# Designing a nanobody against TonB

The target is the energy transducer TonB from Alishewanella, possibly a single domain of it.

Target sequence: MEEARAGGEGCATIEYVVTPDYQLHDVVALDASNRFFAREAKAAILKWQWQQLPAGLLTEPVKLQTRFEFCLETVEGRCDPEQLNARTQCRGDDMLPAVGYRVLVRS

Starting nanobody, numbered sequentially rather than by an antibody scheme: QVQLQESGGGLVQPGGSLRLSCAASGSIISNMIMGWYRQVPGKERELVATIFNADIRLFADSARGRFTISRGNAKNTVYLQMNNLKPEDTAVYYCWSLNLAQNAPITWGQGTQVTVSS

Here is the predicted structure of the unmutated complex.
């Protein structure tokens, strides 16, 4: 059901705390176009390679916020970050395009 | 595969300023965490500054208050502005990047020399 709801595009803004040992805490969705995109955004953040970051970078926990704009790259350049950033459904200046490449449309 | 090219190093007198550049090719930097290490010969690498997506910026104690990190308008370049330089800032400065969203390995540049001499 969830995978058909938005045609593979939407948004979510996730707030989370990163500790100096690169563990994530208090991961919550502040906004989402639907719960599927909230779940996908949380899952993505938890899978990021946090442990590859240098040790000692953080001396105390930091609260971060990431706004995801999910977009399908059916042709190169379709998901222009400036156009995605201008959308207003999900809050946040910390916008990351989350571009899917698994569906290529043929004529 | 992302490739990083540093530039902007050189010789500068104490109290002077330099702006290092790190140009990334092969990926858009809006999806990347980028930063700078430095290394004095015979010593361990020292983390200097990191920029997360959307301008969250972190600095080592030695750099805080004197250095600034930013992304360029073209979004494929990261800059390290170094002010009030001191002889102990003399080192090879390496750019690095990590694309958390693509689960790609960390990439390092080849380095640019900064020399602060009296």

All structures and binding effects described here come from computation, not measurement.

## The binder's CDR2 and CDR3

Before ordering a binder with valine in place of Asn53 and lysine in place of Leu100, should we expect binding to suffer?

Result: Yes, predicted binding falls, and the starting design remains the incumbent. Binder Asn53 has no lasting contact, whereas Leu100 lies against target Trp48, Gln49 and Trp50. The variant cannot be placed reliably on the target. A charged lysine may suit this largely aromatic patch poorly, though neither swap is tested alone.

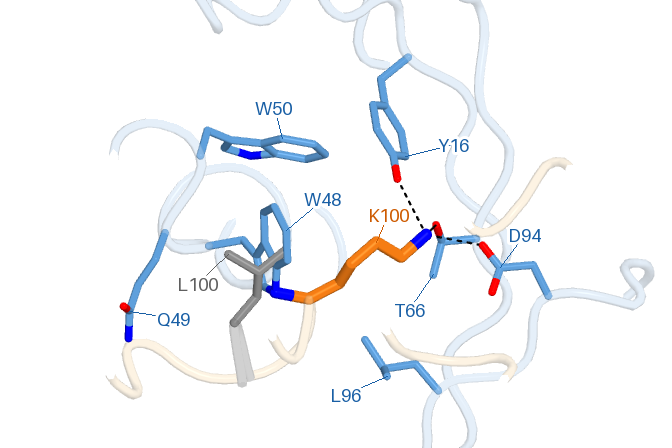
Lysine in place of Leu100 near target Trp48, Gln49 and Trp50, with the old side chain gray, the new one orange and target residues blue. Throughout, dashed lines are the polar contacts of just the one model drawn; the discussion ignores those that don't recur across predictions.

Evaluate threonine in place of Trp96 with serine in place of Ile106: better binder, worse binder or equivalent?

Result: A far worse binder, by prediction. In the incumbent's CDR3, Trp96 covers target Leu53 and Pro54, and Ile106 grazes target Gln52. Small polar replacements remove much hydrophobic surface, which may be why no convincing complex emerges.

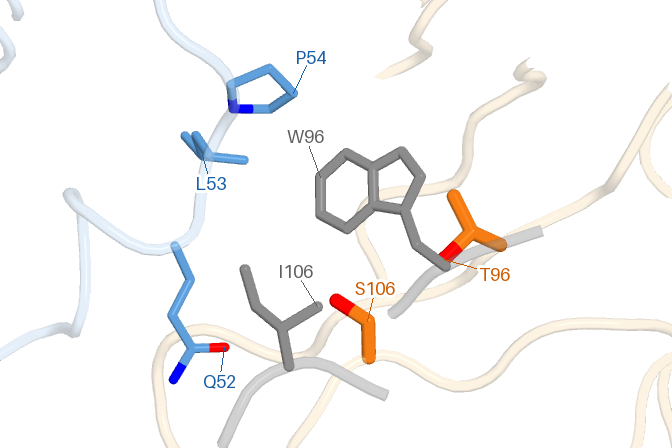
Threonine in place of Trp96 and serine in place of Ile106, with target Gln52, Leu53 and Pro54.

Assume serine in place of Asn53 and proline in place of Ala54, both in CDR2. Is binding predicted to drop?

Result: No, it is predicted to rise greatly, and both swaps pass into the new incumbent. Serine brushes target Leu64, where asparagine had no settled partner, and proline keeps alanine's contact with target Asp94. Binder Phe52 and Ile56 now reach target Val62, and binder Leu100 reaches target Leu53. Proline restricts the backbone, so the pair may hold the loop in a better-fitting shape, but the credit cannot be divided.

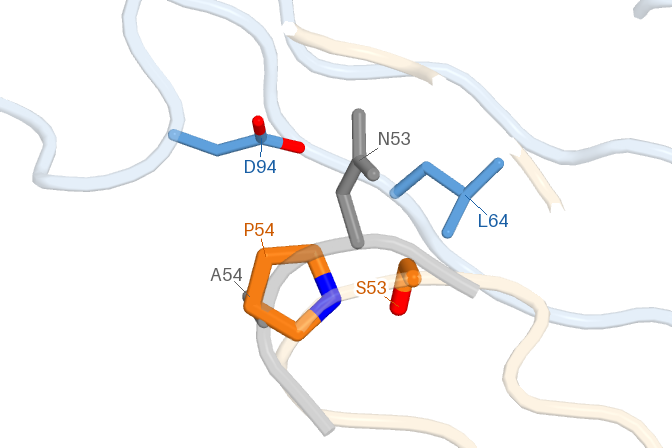
Serine in place of Asn53 and proline in place of Ala54 near target Leu64 and Asp94, with the old binder laid onto the new pose.

Would asparagine in place of Phe52 hurt binding?

Result: Yes, predicted binding suffers badly. This CDR2 ring nestles among target Leu53, Leu57, Leu58, Val62 and Leu64, while the asparagine design finds no dependable binding position. A polar amide would lack hydrogen-bond partners among those oily side chains, which probably explains the loss.

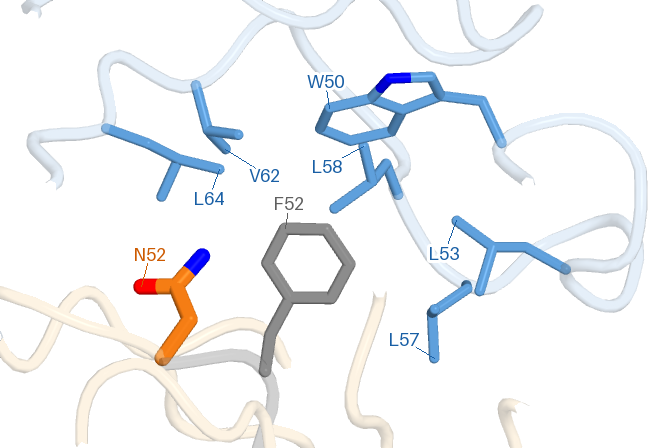
Asparagine in place of Phe52, with target Leu53, Leu57, Leu58, Val62 and Leu64.

How does proline in place of Asn103 compare: better, worse or equivalent?

Result: Equivalent in the prediction, so the incumbent stays. In CDR3, Asn103 only skims target Gln49 and Gln52, and proline still skims Gln49. So light a contact apparently leaves little to lose.

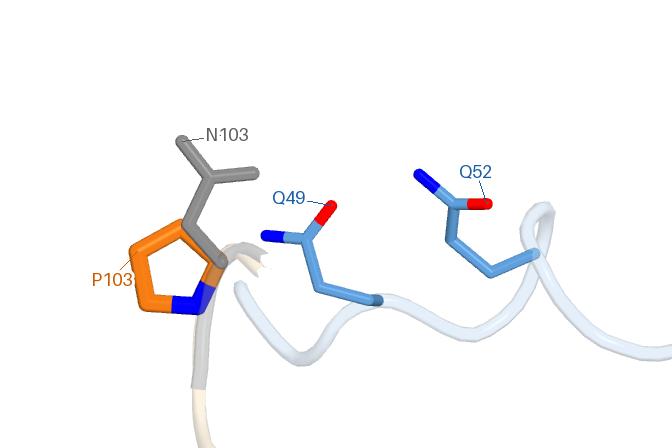
Proline in place of Asn103, with target Gln49 and Gln52.

Suppose the binder has histidine in place of Phe52 and valine in place of Leu100. Does predicted binding drop?

Result: Yes, steeply. Besides Phe52's hydrophobic contacts, the incumbent has Leu100 against target Trp48, Trp50 and Leu53, with a main-chain hydrogen bond to target Gln49. The variant yields no trustworthy complex. Histidine is more polar than phenylalanine and valine is shorter than leucine, so either or both could be responsible.

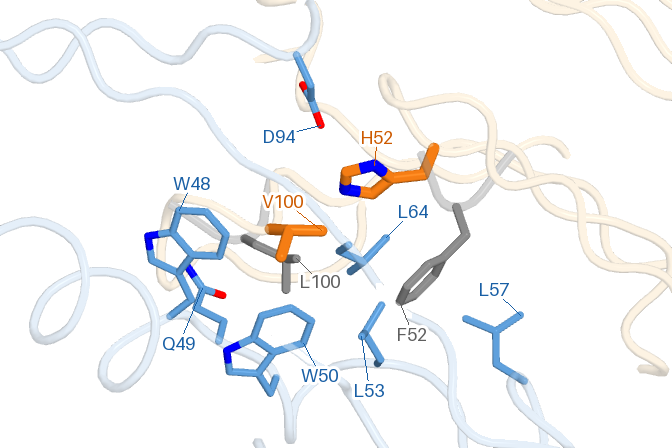
Histidine in place of Phe52 and valine in place of Leu100, laid onto the earlier design's pose, with target Trp48, Trp50, Leu53, Leu57 and Leu64.

## Around the target's Trp48 to Leu58 stretch

Before ordering asparagine in place of Leu98 with glutamate in place of Ala101, should we expect a cost to binding?

Result: No, the pair is predicted to be essentially neutral and is not kept. In CDR3, Asn98 retains leucine's contact with target Leu53 but not Gln52, while Glu101 keeps alanine's contact with target Trp48 and adds target Leu96. Binder Gln102 gains a backbone hydrogen bond to target Gln52, and binder Leu47 leaves target Pro54. These gains and losses may cancel.

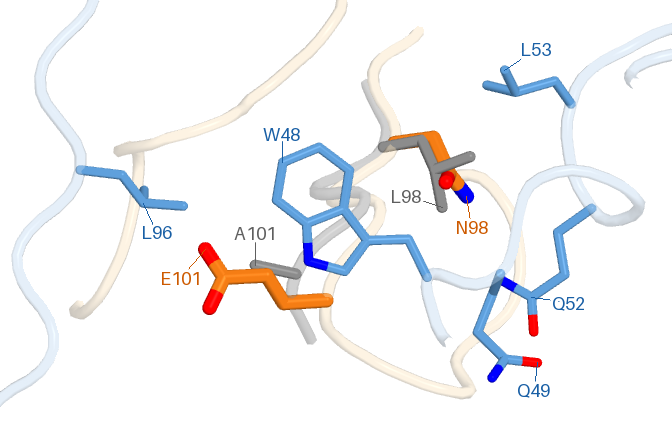
Asparagine in place of Leu98 and glutamate in place of Ala101, with target Trp48, Gln52, Leu53 and Leu96.

Evaluate phenylalanine in place of Trp96 with glycine in place of Asn103: better, worse or equivalent?

Result: Far worse in predicted binding. Tryptophan rests on target Pro54, but the smaller ring holds no regular contact. Glycine, like asparagine, just brushes target Gln49. Binder Leu47 also loses target Pro54, and binder Phe52 loses target Leu53 and Val62. Since position 103 accepted proline, losing tryptophan is the likelier cause, although glycine's flexibility could contribute.

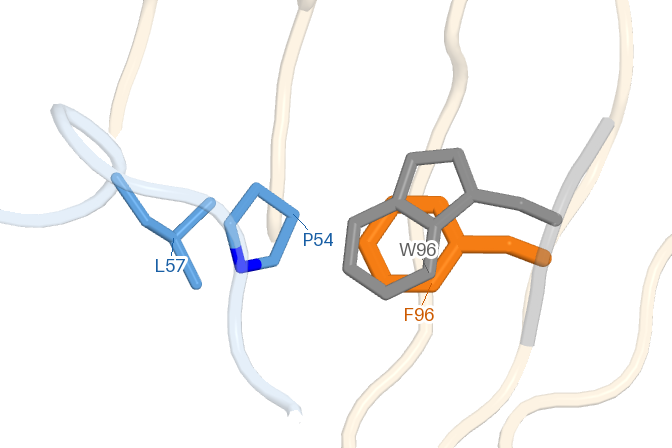
Phenylalanine in place of Trp96, with target Pro54 and Leu57.

Assume serine in place of the binder's Leu58. Is binding predicted to drop?

Result: Yes, sharply. This CDR2 leucine touches target Leu57 and Leu58, whereas serine reaches only Leu57. Binder Leu47 again leaves target Pro54, and binder Phe52 leaves target Leu53 and Val62. A small hydroxyl side chain seems unable to support this hydrophobic cluster.

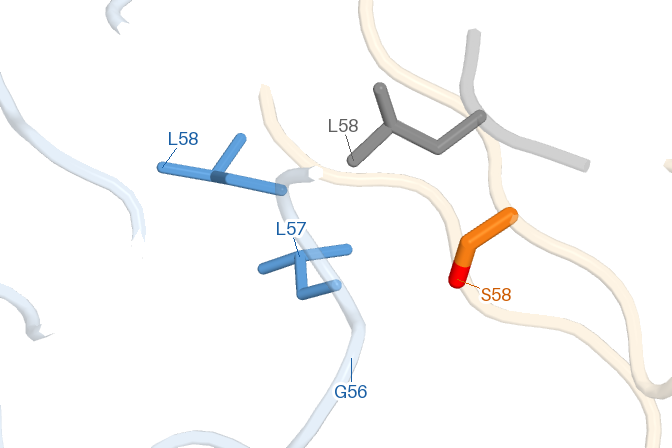
Serine in place of binder Leu58, with target Gly56, Leu57 and Leu58.

Would histidine in place of Leu98 harm binding?

Result: No, predicted binding is essentially unchanged, and the incumbent stands. Histidine preserves leucine's contacts with target Gln52 and Leu53 and hydrogen-bonds to the backbone of target Gln49, while binder Leu47 slips off target Pro54. These partly polar surroundings seem to accept either kind of side chain.

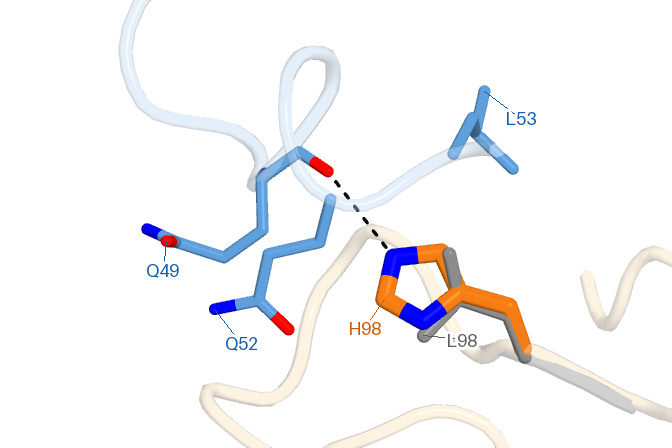
Histidine in place of Leu98, with target Gln49, Gln52 and Leu53.

## The target's Val62 to Leu64 strand and the binder's CDR3

Is a design with valine in place of both Ile56 and Trp96 better, worse or equivalent?

Result: Worse, according to the prediction. In CDR2, Val56 meets target Leu64 where isoleucine met Val62. Val96 fails to keep tryptophan's hold on target Pro54; binder Leu47 loses that proline too, and binder Phe52 loses target Val62. This fits a need for bulk at position 96, without isolating it.

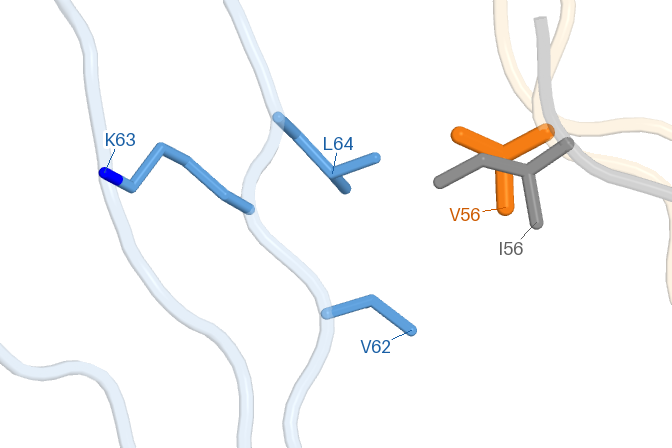
Valine in place of Ile56, with target Val62, Lys63 and Leu64.

With serine in place of Asn103, is binding predicted to drop?

Result: No, it is predicted to stay level, and the swap is left behind. Serine keeps a glancing contact with target Gln49 but not Gln52, again suggesting that this binder side chain contributes little.

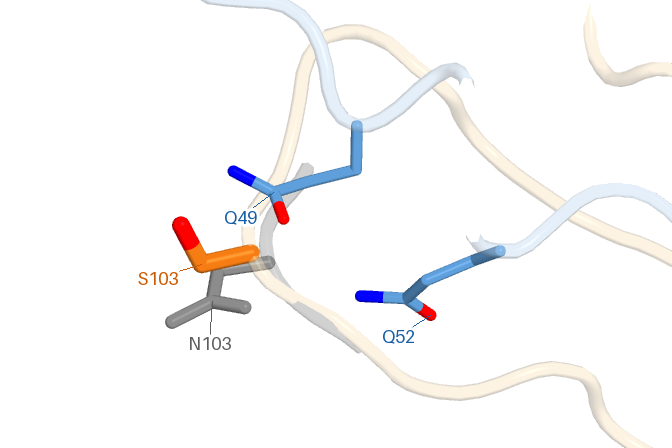
Serine in place of Asn103, with target Gln49 and Gln52.

Before ordering leucine in place of Phe52, should we expect binding to suffer?

Result: No, it is predicted to help, and this design becomes the incumbent. Of the ring's target partners, Leu53, Leu57, Leu58, Val62 and Leu64, leucine keeps only Leu64. Binder Leu58 also loses target Leu58, and binder Leu100 loses target Leu53. The contacts do not explain the gain. Unlike asparagine or histidine, leucine keeps the site nonpolar, and it may fit more easily than the ring.

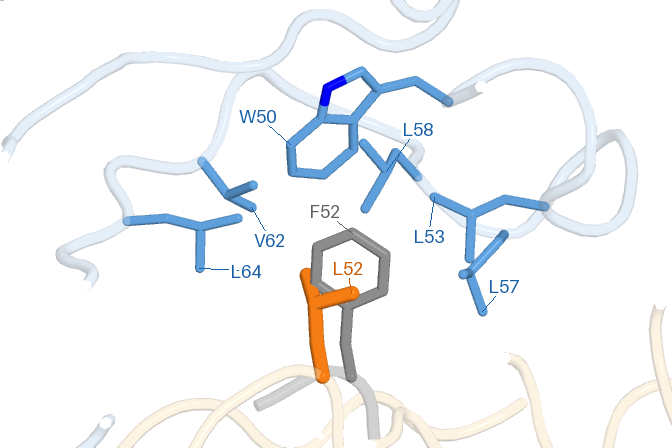
Leucine in place of Phe52, with target Leu53, Leu57, Leu58, Val62 and Leu64.

Evaluate arginine in place of Asp55 with threonine in place of Ile56: better, worse or equivalent?

Result: Equivalent by prediction, so neither CDR2 swap is kept. Aspartate has no stable partner, while arginine forms a salt bridge with target Asp93. Isoleucine lightly touches target Val62, Lys63 and Leu64, and threonine only the latter two. The salt bridge may gain little in competition with water, or the threonine may offset it.

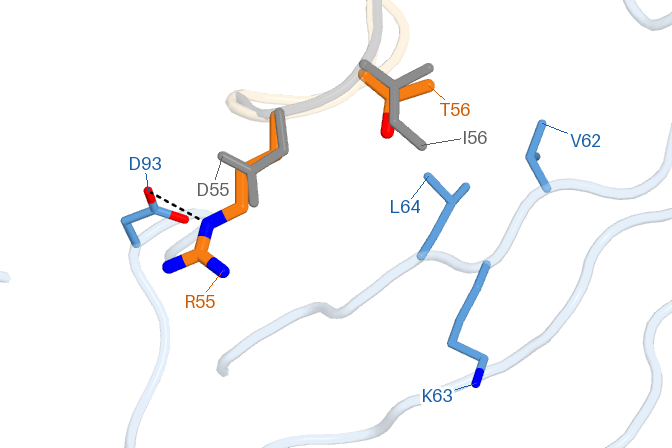
Arginine in place of Asp55 and threonine in place of Ile56, with target Val62, Lys63, Leu64 and Asp93.

Assume serine in place of Ile28 and aspartate in place of Asn103. Is binding predicted to drop?

Result: No, it is predicted to hold level, and the incumbent remains. Neither side chain at CDR1 position 28 engages the target consistently. In this incumbent, Asn103 lies against target Gln49 and hydrogen-bonds to its backbone, whereas aspartate merely grazes Gln49 and Gln52. Binder Leu100 regains target Leu53 and its main-chain bond to Gln49, perhaps compensating, while binder Ser30 loses a hydrogen bond to target Met95 and binder Ala101 leaves target Leu96.

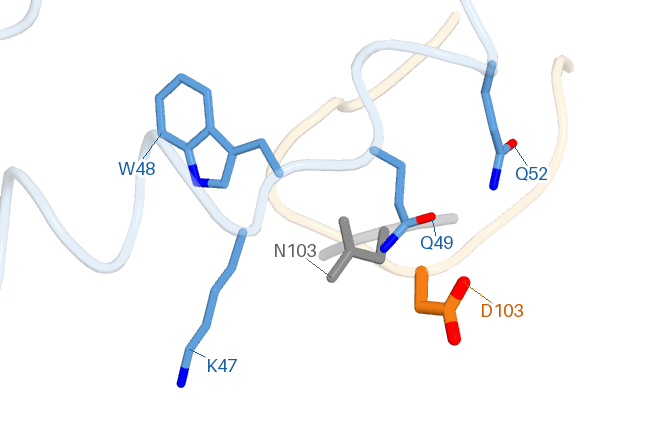
Aspartate in place of Asn103, with target Lys47, Trp48, Gln49 and Gln52.

Would alanine in place of Ile106 hurt binding?

Result: Yes, predicted binding suffers, and the swap is dropped. The incumbent's Ile106 sits against target Pro54, but alanine only brushes target Gln52, and binder Leu47 loses Pro54 as well. A methyl group is probably too short to help enclose the proline.

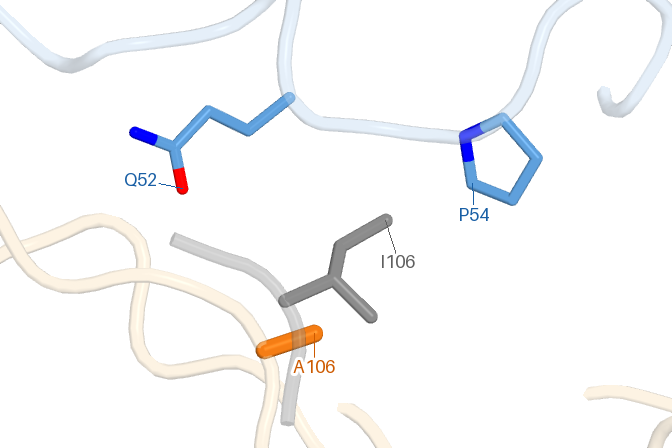
Alanine in place of Ile106, with target Gln52 and Pro54.

## The whole interface

The best design has leucine in place of Phe52, serine in place of Asn53 and proline in place of Ala54. It is predicted to bind far better than the start, with moderate confidence in the modelled interface.

Final sequence: QVQLQESGGGLVQPGGSLRLSCAASGSIISNMIMGWYRQVPGKERELVATILSPDIRLFADSARGRFTISRGNAKNTVYLQMNNLKPEDTAVYYCWSLNLAQNAPITWGQGTQVTVSS

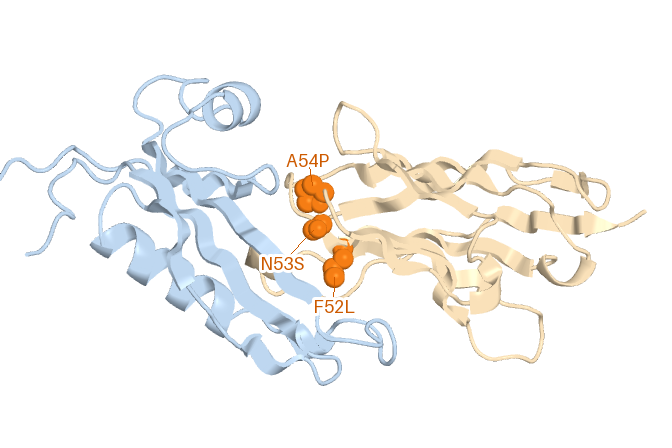
The final complex, with the target pale blue, the binder pale orange and the side chains that differ from the start as orange spheres.

The predictions favor hydrophobic cover for the target's Leu53, Pro54 and Leu57. Binder Tyr37, Leu47, Trp96 and Ile106 surround target Pro54; binder Ile33 and Leu98 meet target Leu53; and binder Leu47, Thr50 and Leu58 meet target Leu57. Bulky nonpolar side chains are preferred at binder positions 58, 96 and 106, although Trp96 was only changed alongside other swaps.

In CDR2, they favor leucine at 52 against target Leu64, followed by the Ser53 and Pro54 pair, with that proline against target Asp94. In CDR3, they favor keeping Leu100 against target Trp48 and Trp50, again on evidence from paired swaps. Binder positions 98 and 103 tolerate varied chemistry, and an added hydrogen bond or salt bridge at 98 or 55 brings no predicted net gain. What the predictions disfavor is a polar residue at binder position 52 or 58, and shrinking the side chains that enclose the target's Pro54.